# Substitutions at the interface of a nanobody and a Thermosipho cupin

Target, a cupin from Thermosipho (possibly one domain of it): MNNKYSYRNNKPVLDKEGIIGTRFFENKKIQIVHISIAPFYELKAHRSDVDALLYVLSGTVEVEIGNEVLKLEKDELVEFPKDVLHSVKNIGEKEAKVLVMKILG

Starting nanobody (VHH, 118 residues): ELQLVESGGGLVQAGGSLTVSCAASGFTLSSYITHWSRQAPGKERELVATINKSGKTLYADTVKGRFTISRDNAKNTLYLQMNSLKPEDTAMYYCARLRFGRNAYTYWGQGTQVTVSG

Predicted structure:
Amino acid sequence: MNNKYSYRNNKPVLDKEGIIGTRFFENKKIQIVHISIAPFYELKAHRSDVDALLYVLSGTVEVEIGNEVLKLEKDELVEFPKDVLHSVKNIGEKEAKVLVMKILG
Amino acid sequence: ELQLVESGGGLVQAGGSLTVSCAASGFTLSSYITHWSRQAPGKERELVATINKSGKTLYADTVKGRFTISRDNAKNTLYLQMNSLKPEDTAMYYCARLRFGRNAYTYWGQGTQVTVSG
Repeated sequence: MNNKYSYRNNKPVLDKEGIIGTRFFENKKIQIVHISIAPFYELKAHRSDVDALLYVLSGTVEVEIGNEVLKLEKDELVEFPKDVLHSVKNIGEKEAKVLVMKILG
Repeated sequence: ELQLVESGGGLVQAGGSLTVSCAASGFTLSSYITHWSRQAPGKERELVATINKSGKTLYADTVKGRFTISRDNAKNTLYLQMNSLKPEDTAMYYCARLRFGRNAYTYWGQGTQVTVSG
């Protein structure tokens, strides 16, 4: 039985120019997606039917949550409340990497 | 061997225009996301403009409407046309290639100095 999970061993669930999202863990309670974002590229505003967390692995991102705009760097985290519009933009000059963790149950 | 060589920097008066260029060798520019960044004395490097594989361009708010990034695929050269220059545009300008994805990294040129007087 192998309990190790790596985004490097999974195919992306989102793969477009400047954005690569790879789901590499999911059970009844949580879904975890690794997302790479190119400079100035943006995960455009959307809302989710579940609460989520965004954690910055590397780089610098600007996050819009409702009417708030926050700048996050490595090892910082923000909540995406259920049904609130949010977006994530890479404002740095290098690739940004984040984890999005959806709380399912 | 991969190389990015910037040129065209110089001294220009406020309100003036200047084009800097970046000659690439050892790889095809249109196969990568590439960008211009700049670093003013005592400041952190900041992203100025990007151009993707298909030619889509994105800009920092501070340069929108004044700067234009472009690419000549036949010459394998990246350009930054800078109009309406301001003293705060004074910086070392770097071109860069981003290898995006699993083995991501950024490859930088040596930079070209742009100095805006006035």

The site centres on three stretches of the target: E17 to I20, S36 to Y41, and I91 to E95. It combines the rings of target P39, F40 and Y41 with the acidic target residues E17, E93 and E95. Numbering is sequential along each chain and follows no antibody scheme, and residues belong to the nanobody unless assigned to the target. All structures are computed, and every statement about binding rests on a prediction of the interface rather than a measurement. Each mutant is made from, and compared with, the best design so far, called the working design.

## The CDR3 and CDR2 contacts

The first substitution, F100I, replaces a CDR3 ring that lies against target G18, I19, I20, S36, I37, A38 and E95. Predicted binding is essentially unchanged, and F100 stays. Isoleucine misses target I19 and I37, while L47, R102 and A104 also give up contacts. A smaller hydrophobic side chain apparently suffices here.

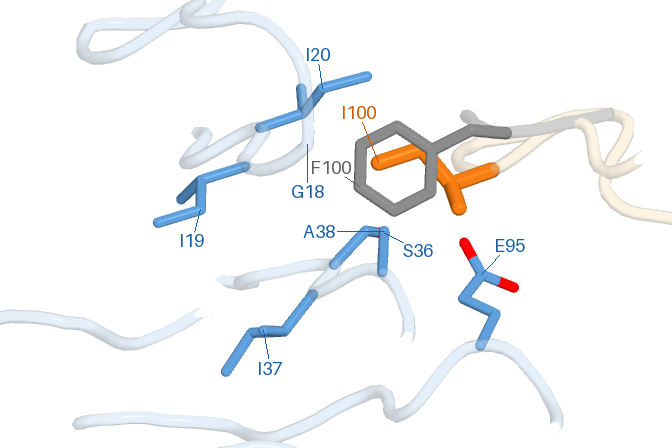
F100I beside target G18 to I20, S36 to A38 and E95, with the old side chain gray, the new one orange and target residues blue. These views use one predicted model apiece and draw its polar contacts as dashes; the text counts only contacts that most of the models share.

T50I+F100H changes the same ring together with a CDR2 threonine that touches target P39 and F40. The pair reduces predicted binding. No reliable pose emerges, so contacts offer no explanation. Histidine may be too polar for its patch, or isoleucine may fit poorly at position 50.

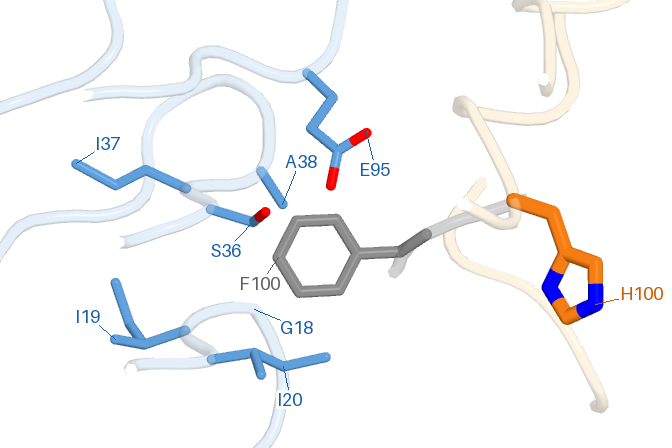
F100H, laid onto the earlier design's pose, with target G18 to I20, S36 to A38 and E95.

N52T+L58M alters two CDR2 residues: N52 hydrogen-bonds to target E17 and Y41, and L58 rests on target F40 and Y41. Predicted binding is improved, and this mutant becomes the working design. T52 trades the hydrogen bonds for packing against the same residues, M58 keeps both aromatic partners, and I33 now reaches target Y41. Better nonpolar packing around that tyrosine is a plausible cause, though neither substitution is tested alone.

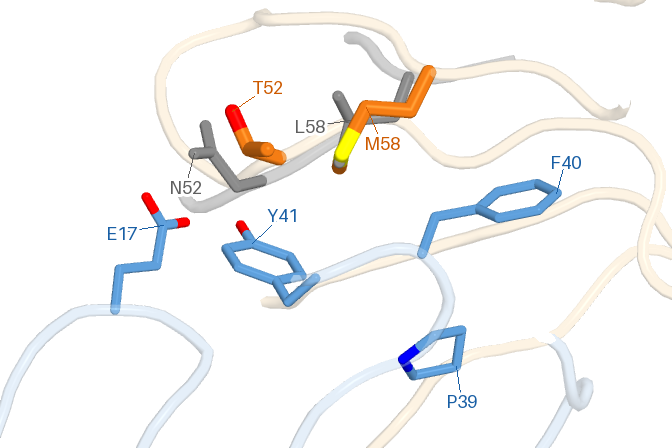
N52T+L58M with target E17, P39, F40 and Y41.

F100I is now made in this background, where the ring still has its original partners. It improves predicted binding and is carried forward. This time isoleucine retains target I19 and gives up only target I37. Elsewhere, T50 gains a hydrogen bond to the backbone of target P39, I33 meets target E17, and A104 slips from target E95. The value of this substitution seems to depend on how CDR2 seats the nanobody.

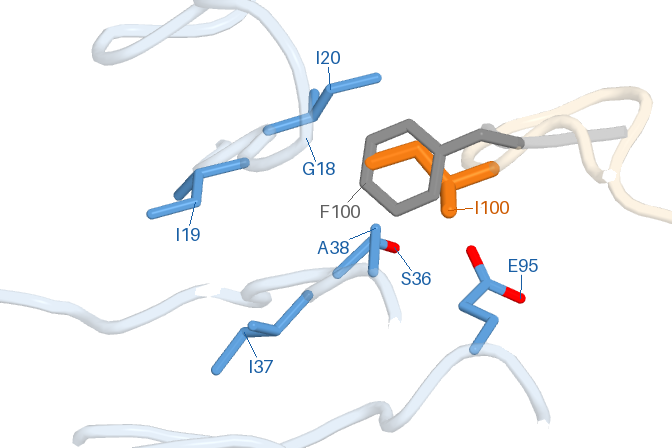
F100I with target G18 to I20, S36 to A38 and E95.

In Y59M+L98V+Y105D, only L98 starts with firm contacts, to target A38 and P39. Y59 grazes target F40, and Y105 has no lasting partner. Predicted binding is improved, so all three substitutions enter the working design. V98 touches only target P39, I33 picks up target A38, and positions 59 and 105 remain peripheral. The shorter valine may make room for I33, but the gain cannot be assigned to one change.

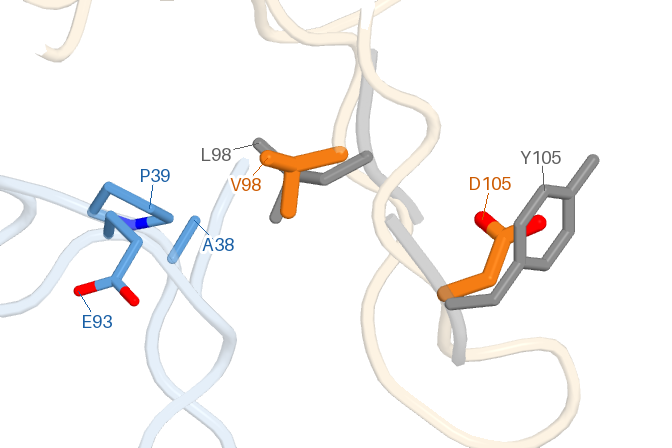
L98V+Y105D with target A38, P39 and E93.

## Around target P39, F40 and E93

M58F+M59L replaces the methionine lying on target F40 and Y41, along with its neighbour, which only brushes target F40. The result is reduced predicted binding. Both new residues keep the old partners, so the contacts do not explain the loss. A rigid ring at 58 may adapt less well than a flexible chain.

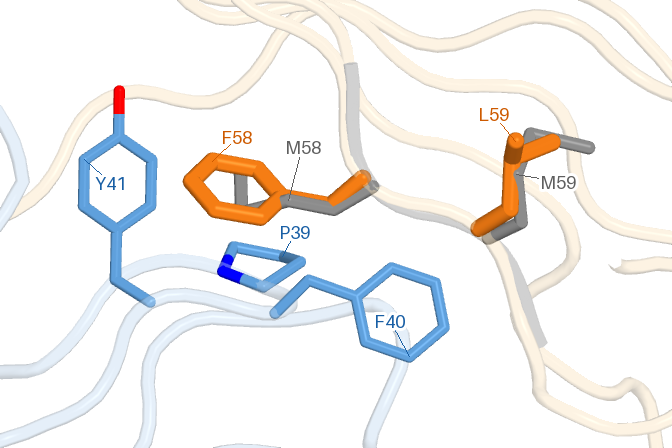
M58F+M59L with target P39, F40 and Y41.

H35M+S54N removes a CDR1 histidine that touches target P39 and E93 and hydrogen-bonds to the latter's backbone; S54 hardly reaches target E17. Predicted binding is reduced. M35 preserves the packing without the hydrogen bond, N54 stays marginal, and I33 leaves target A38. Losing the backbone bond may matter, despite new contacts from S37 and R45 to target E93.

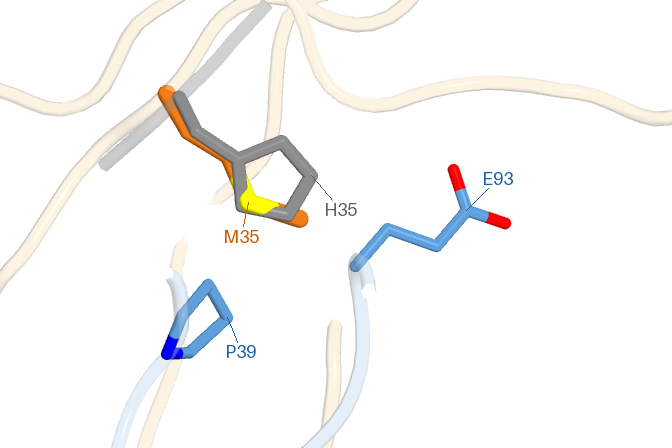
H35M with target P39 and E93.

I100F+A104H restores the ring where isoleucine covers the patch around target I19 and I20, and enlarges an alanine at the edge of target E95. Here predicted binding is greatly reduced. F100 regains target I37, but H104 finds no stable partner and I33 loses target A38. The earlier advantage of isoleucine suggests that the ring contributes, although the histidine may also be costly.

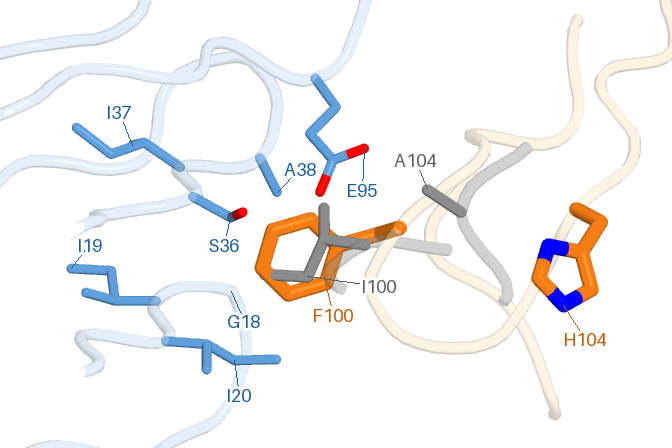
I100F+A104H with target G18 to I20, S36 to A38 and E95.

M58N+M59Y+V98I changes the methionine on target F40 and Y41, its peripheral neighbour, and the valine on target P39. A large reduction in predicted binding follows. N58 loses target Y41, Y59 remains marginal, and I98 extends to target K94 and E95. H35 packing and the T50 hydrogen bond at target P39 both disappear. A polar residue at 58 and crowding at 98 are each possible causes.

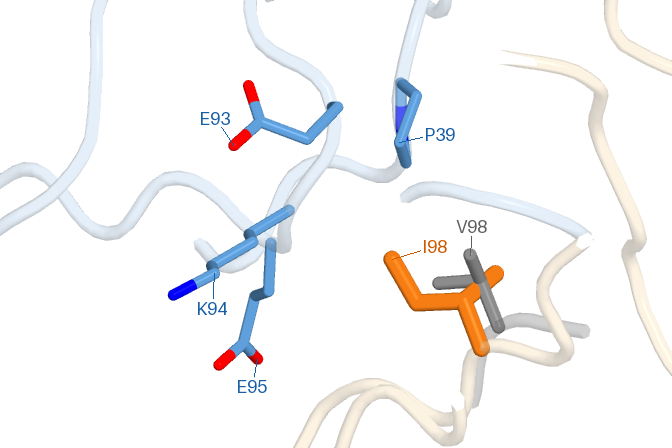
V98I with target P39, E93, K94 and E95.

H35Y+T52M enlarges both the histidine at target P39 and E93 and the threonine against target Y41. Predicted binding is sharply reduced. The nanobody shifts: Y35 meets target F40 and hydrogen-bonds to target E93, though no longer to its backbone, while M52 only skims target F40. The added bulk probably unseats the interface, as I33 and L47 also lose partners.

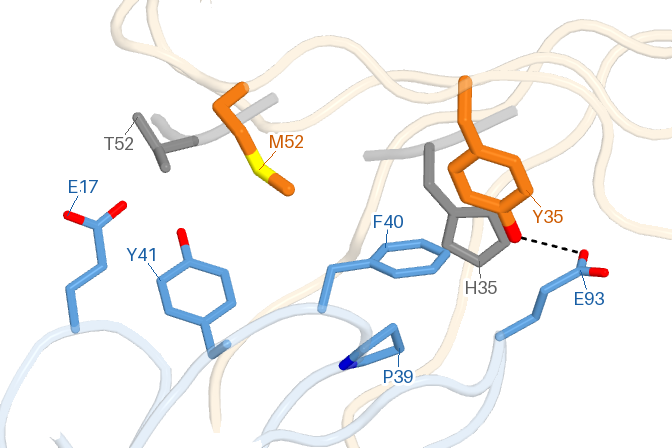
H35Y+T52M with target E17, P39, F40, Y41 and E93.

## The contacts at target E17 and E95

I33V+M59D+G101S shortens the CDR1 residue spanning target E17, A38 and Y41, places a charge near target F40, and replaces a glycine whose backbone hydrogen-bonds to target E95. Together these greatly reduce predicted binding. The mutant cannot be placed with confidence, leaving lost packing, unfavourable charge and loop strain as conjectures.

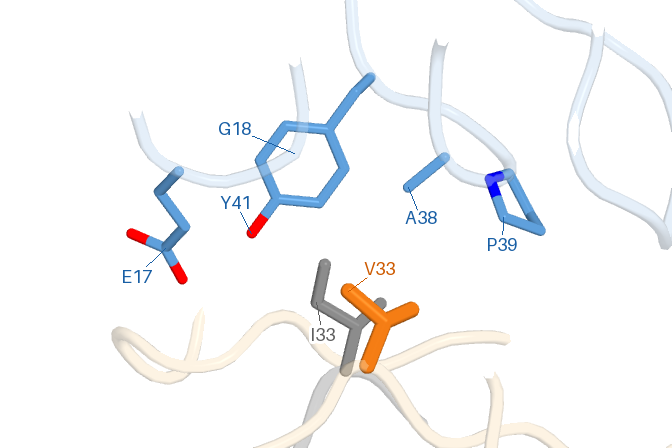
I33V with target E17, G18, A38, P39 and Y41.

I33M+V98F+G101I changes the same isoleucine and glycine, plus the valine on target P39. Predicted binding is again much reduced, and there is no dependable pose to interpret. Both mutants remove G101, and glycine permits backbone angles that other residues resist. However, both also change I33, and a ring at 98 may be too large.

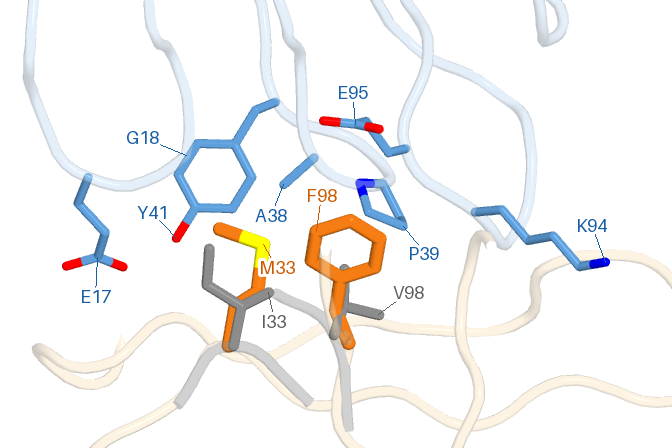
I33M+V98F, laid onto the earlier design's pose, with target E17, A38, P39, Y41, K94 and E95.

K53H alone replaces a CDR2 lysine that lies against target E17 and hydrogen-bonds to it through the lysine backbone. This single change greatly reduces predicted binding. H53 has no persistent contact, I33 loses target E17 and A38, and H35 loses its packing against target E93, although R45 gains a salt bridge there. Lysine's reach and positive charge probably help hold CDR2 beside the acidic loop.

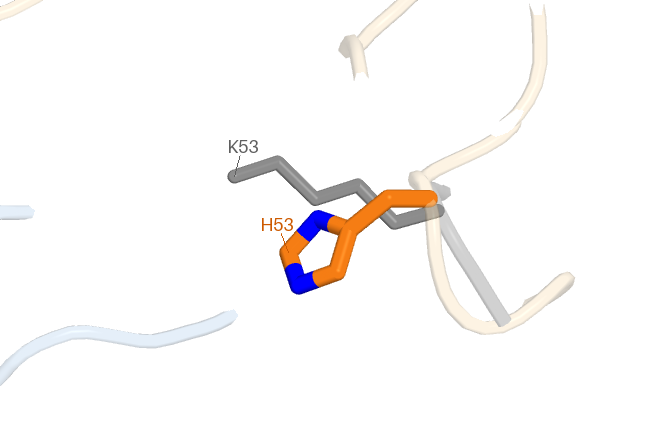
K53H, with the old binder laid onto the new pose and no target residue near enough to be drawn.

H35W+K53W puts tryptophans in place of the residues hydrogen-bonded to target E93 and E17. Predicted binding is strongly reduced. In a shifted pose, W35 touches target P39, F40 and E93 and hydrogen-bonds to the glutamate, but not to its backbone. W53 lies on target Y41 instead of E17. The movement resembles that of H35Y+T52M, suggesting that a large ring at 35 displaces the nanobody.

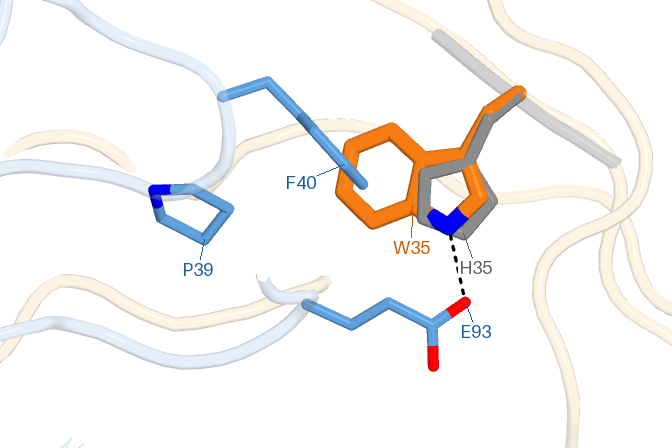
H35W, with the old binder laid onto the new pose, beside target P39, F40 and E93.

## The hydrophobic patches at target I20 and F40

I100L moves the branch point of the side chain that contacts target G18, I19, I20, S36, A38 and E95. With leucine, predicted binding is reduced. Contacts with target I19 and S36 are lost. Because the two residues are isomers, shape is a likelier explanation than size or hydrophobicity.

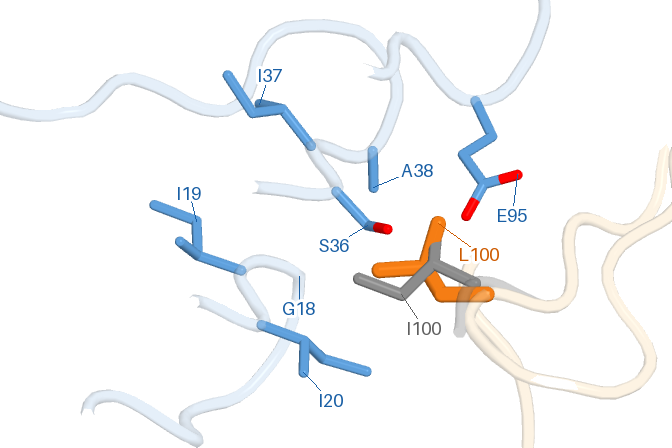
I100L with target G18 to I20, S36 to A38 and E95.

M58D introduces an acid where methionine lies across target F40 and Y41. It reduces predicted binding. D58 keeps target F40 and forms a salt bridge with target K89, but loses target Y41. The T50 hydrogen bond and the I33 contact with target A38 also go. The ion pair apparently does not repay the lost packing.

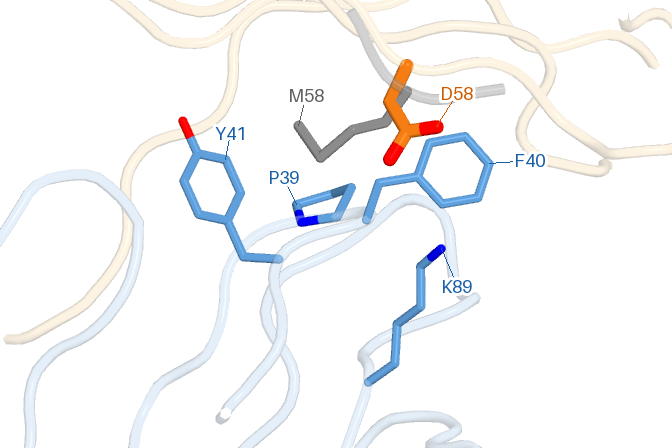
M58D with target P39, F40, Y41 and K89.

## The interface as a whole

The best design carries N52T+L58M+Y59M+L98V+F100I+Y105D. Its predicted binding is greatly improved over the start, and its interface is modelled with moderate confidence.

Final nanobody: ELQLVESGGGLVQAGGSLTVSCAASGFTLSSYITHWSRQAPGKERELVATITKSGKTMMADTVKGRFTISRDNAKNTLYLQMNSLKPEDTAMYYCARVRIGRNADTYWGQGTQVTVSG

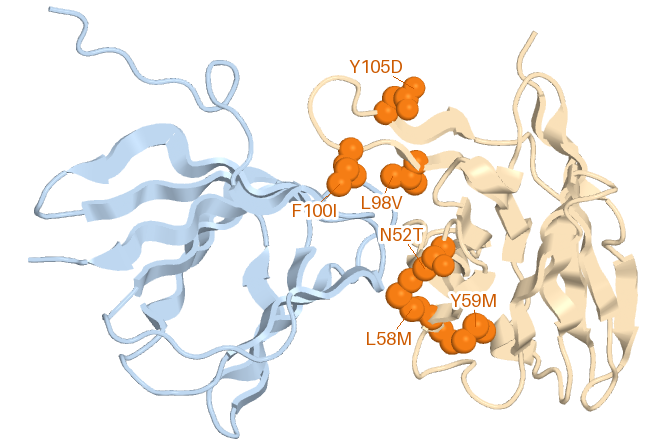
The final complex, with the target pale blue, the nanobody pale orange and side chains that differ from the start as orange spheres.

The predictions favor modestly sized, largely nonpolar side chains over the target's A38 to Y41 stretch: I33, L47, T52, a flexible M58 and a compact V98. At position 100, against target G18 to I20, they prefer isoleucine to leucine, and to phenylalanine once T52 and M58 are present. Hydrogen bonds frame this packing, from H35 and T50 to the backbones of target E93 and P39, and from the backbones of K53 and G101 to target E17 and E95. M59 and D105 have no clear interface role.

Single substitutions argue against histidine at 53, aspartate at 58 and leucine at 100. With less certainty, combined substitutions argue against large rings at 35, extra bulk at 52 or 98, asparagine or phenylalanine at 58, and replacing I33 or G101. Overall, the predictions favor preserving this close fit over gaining a salt bridge at its expense.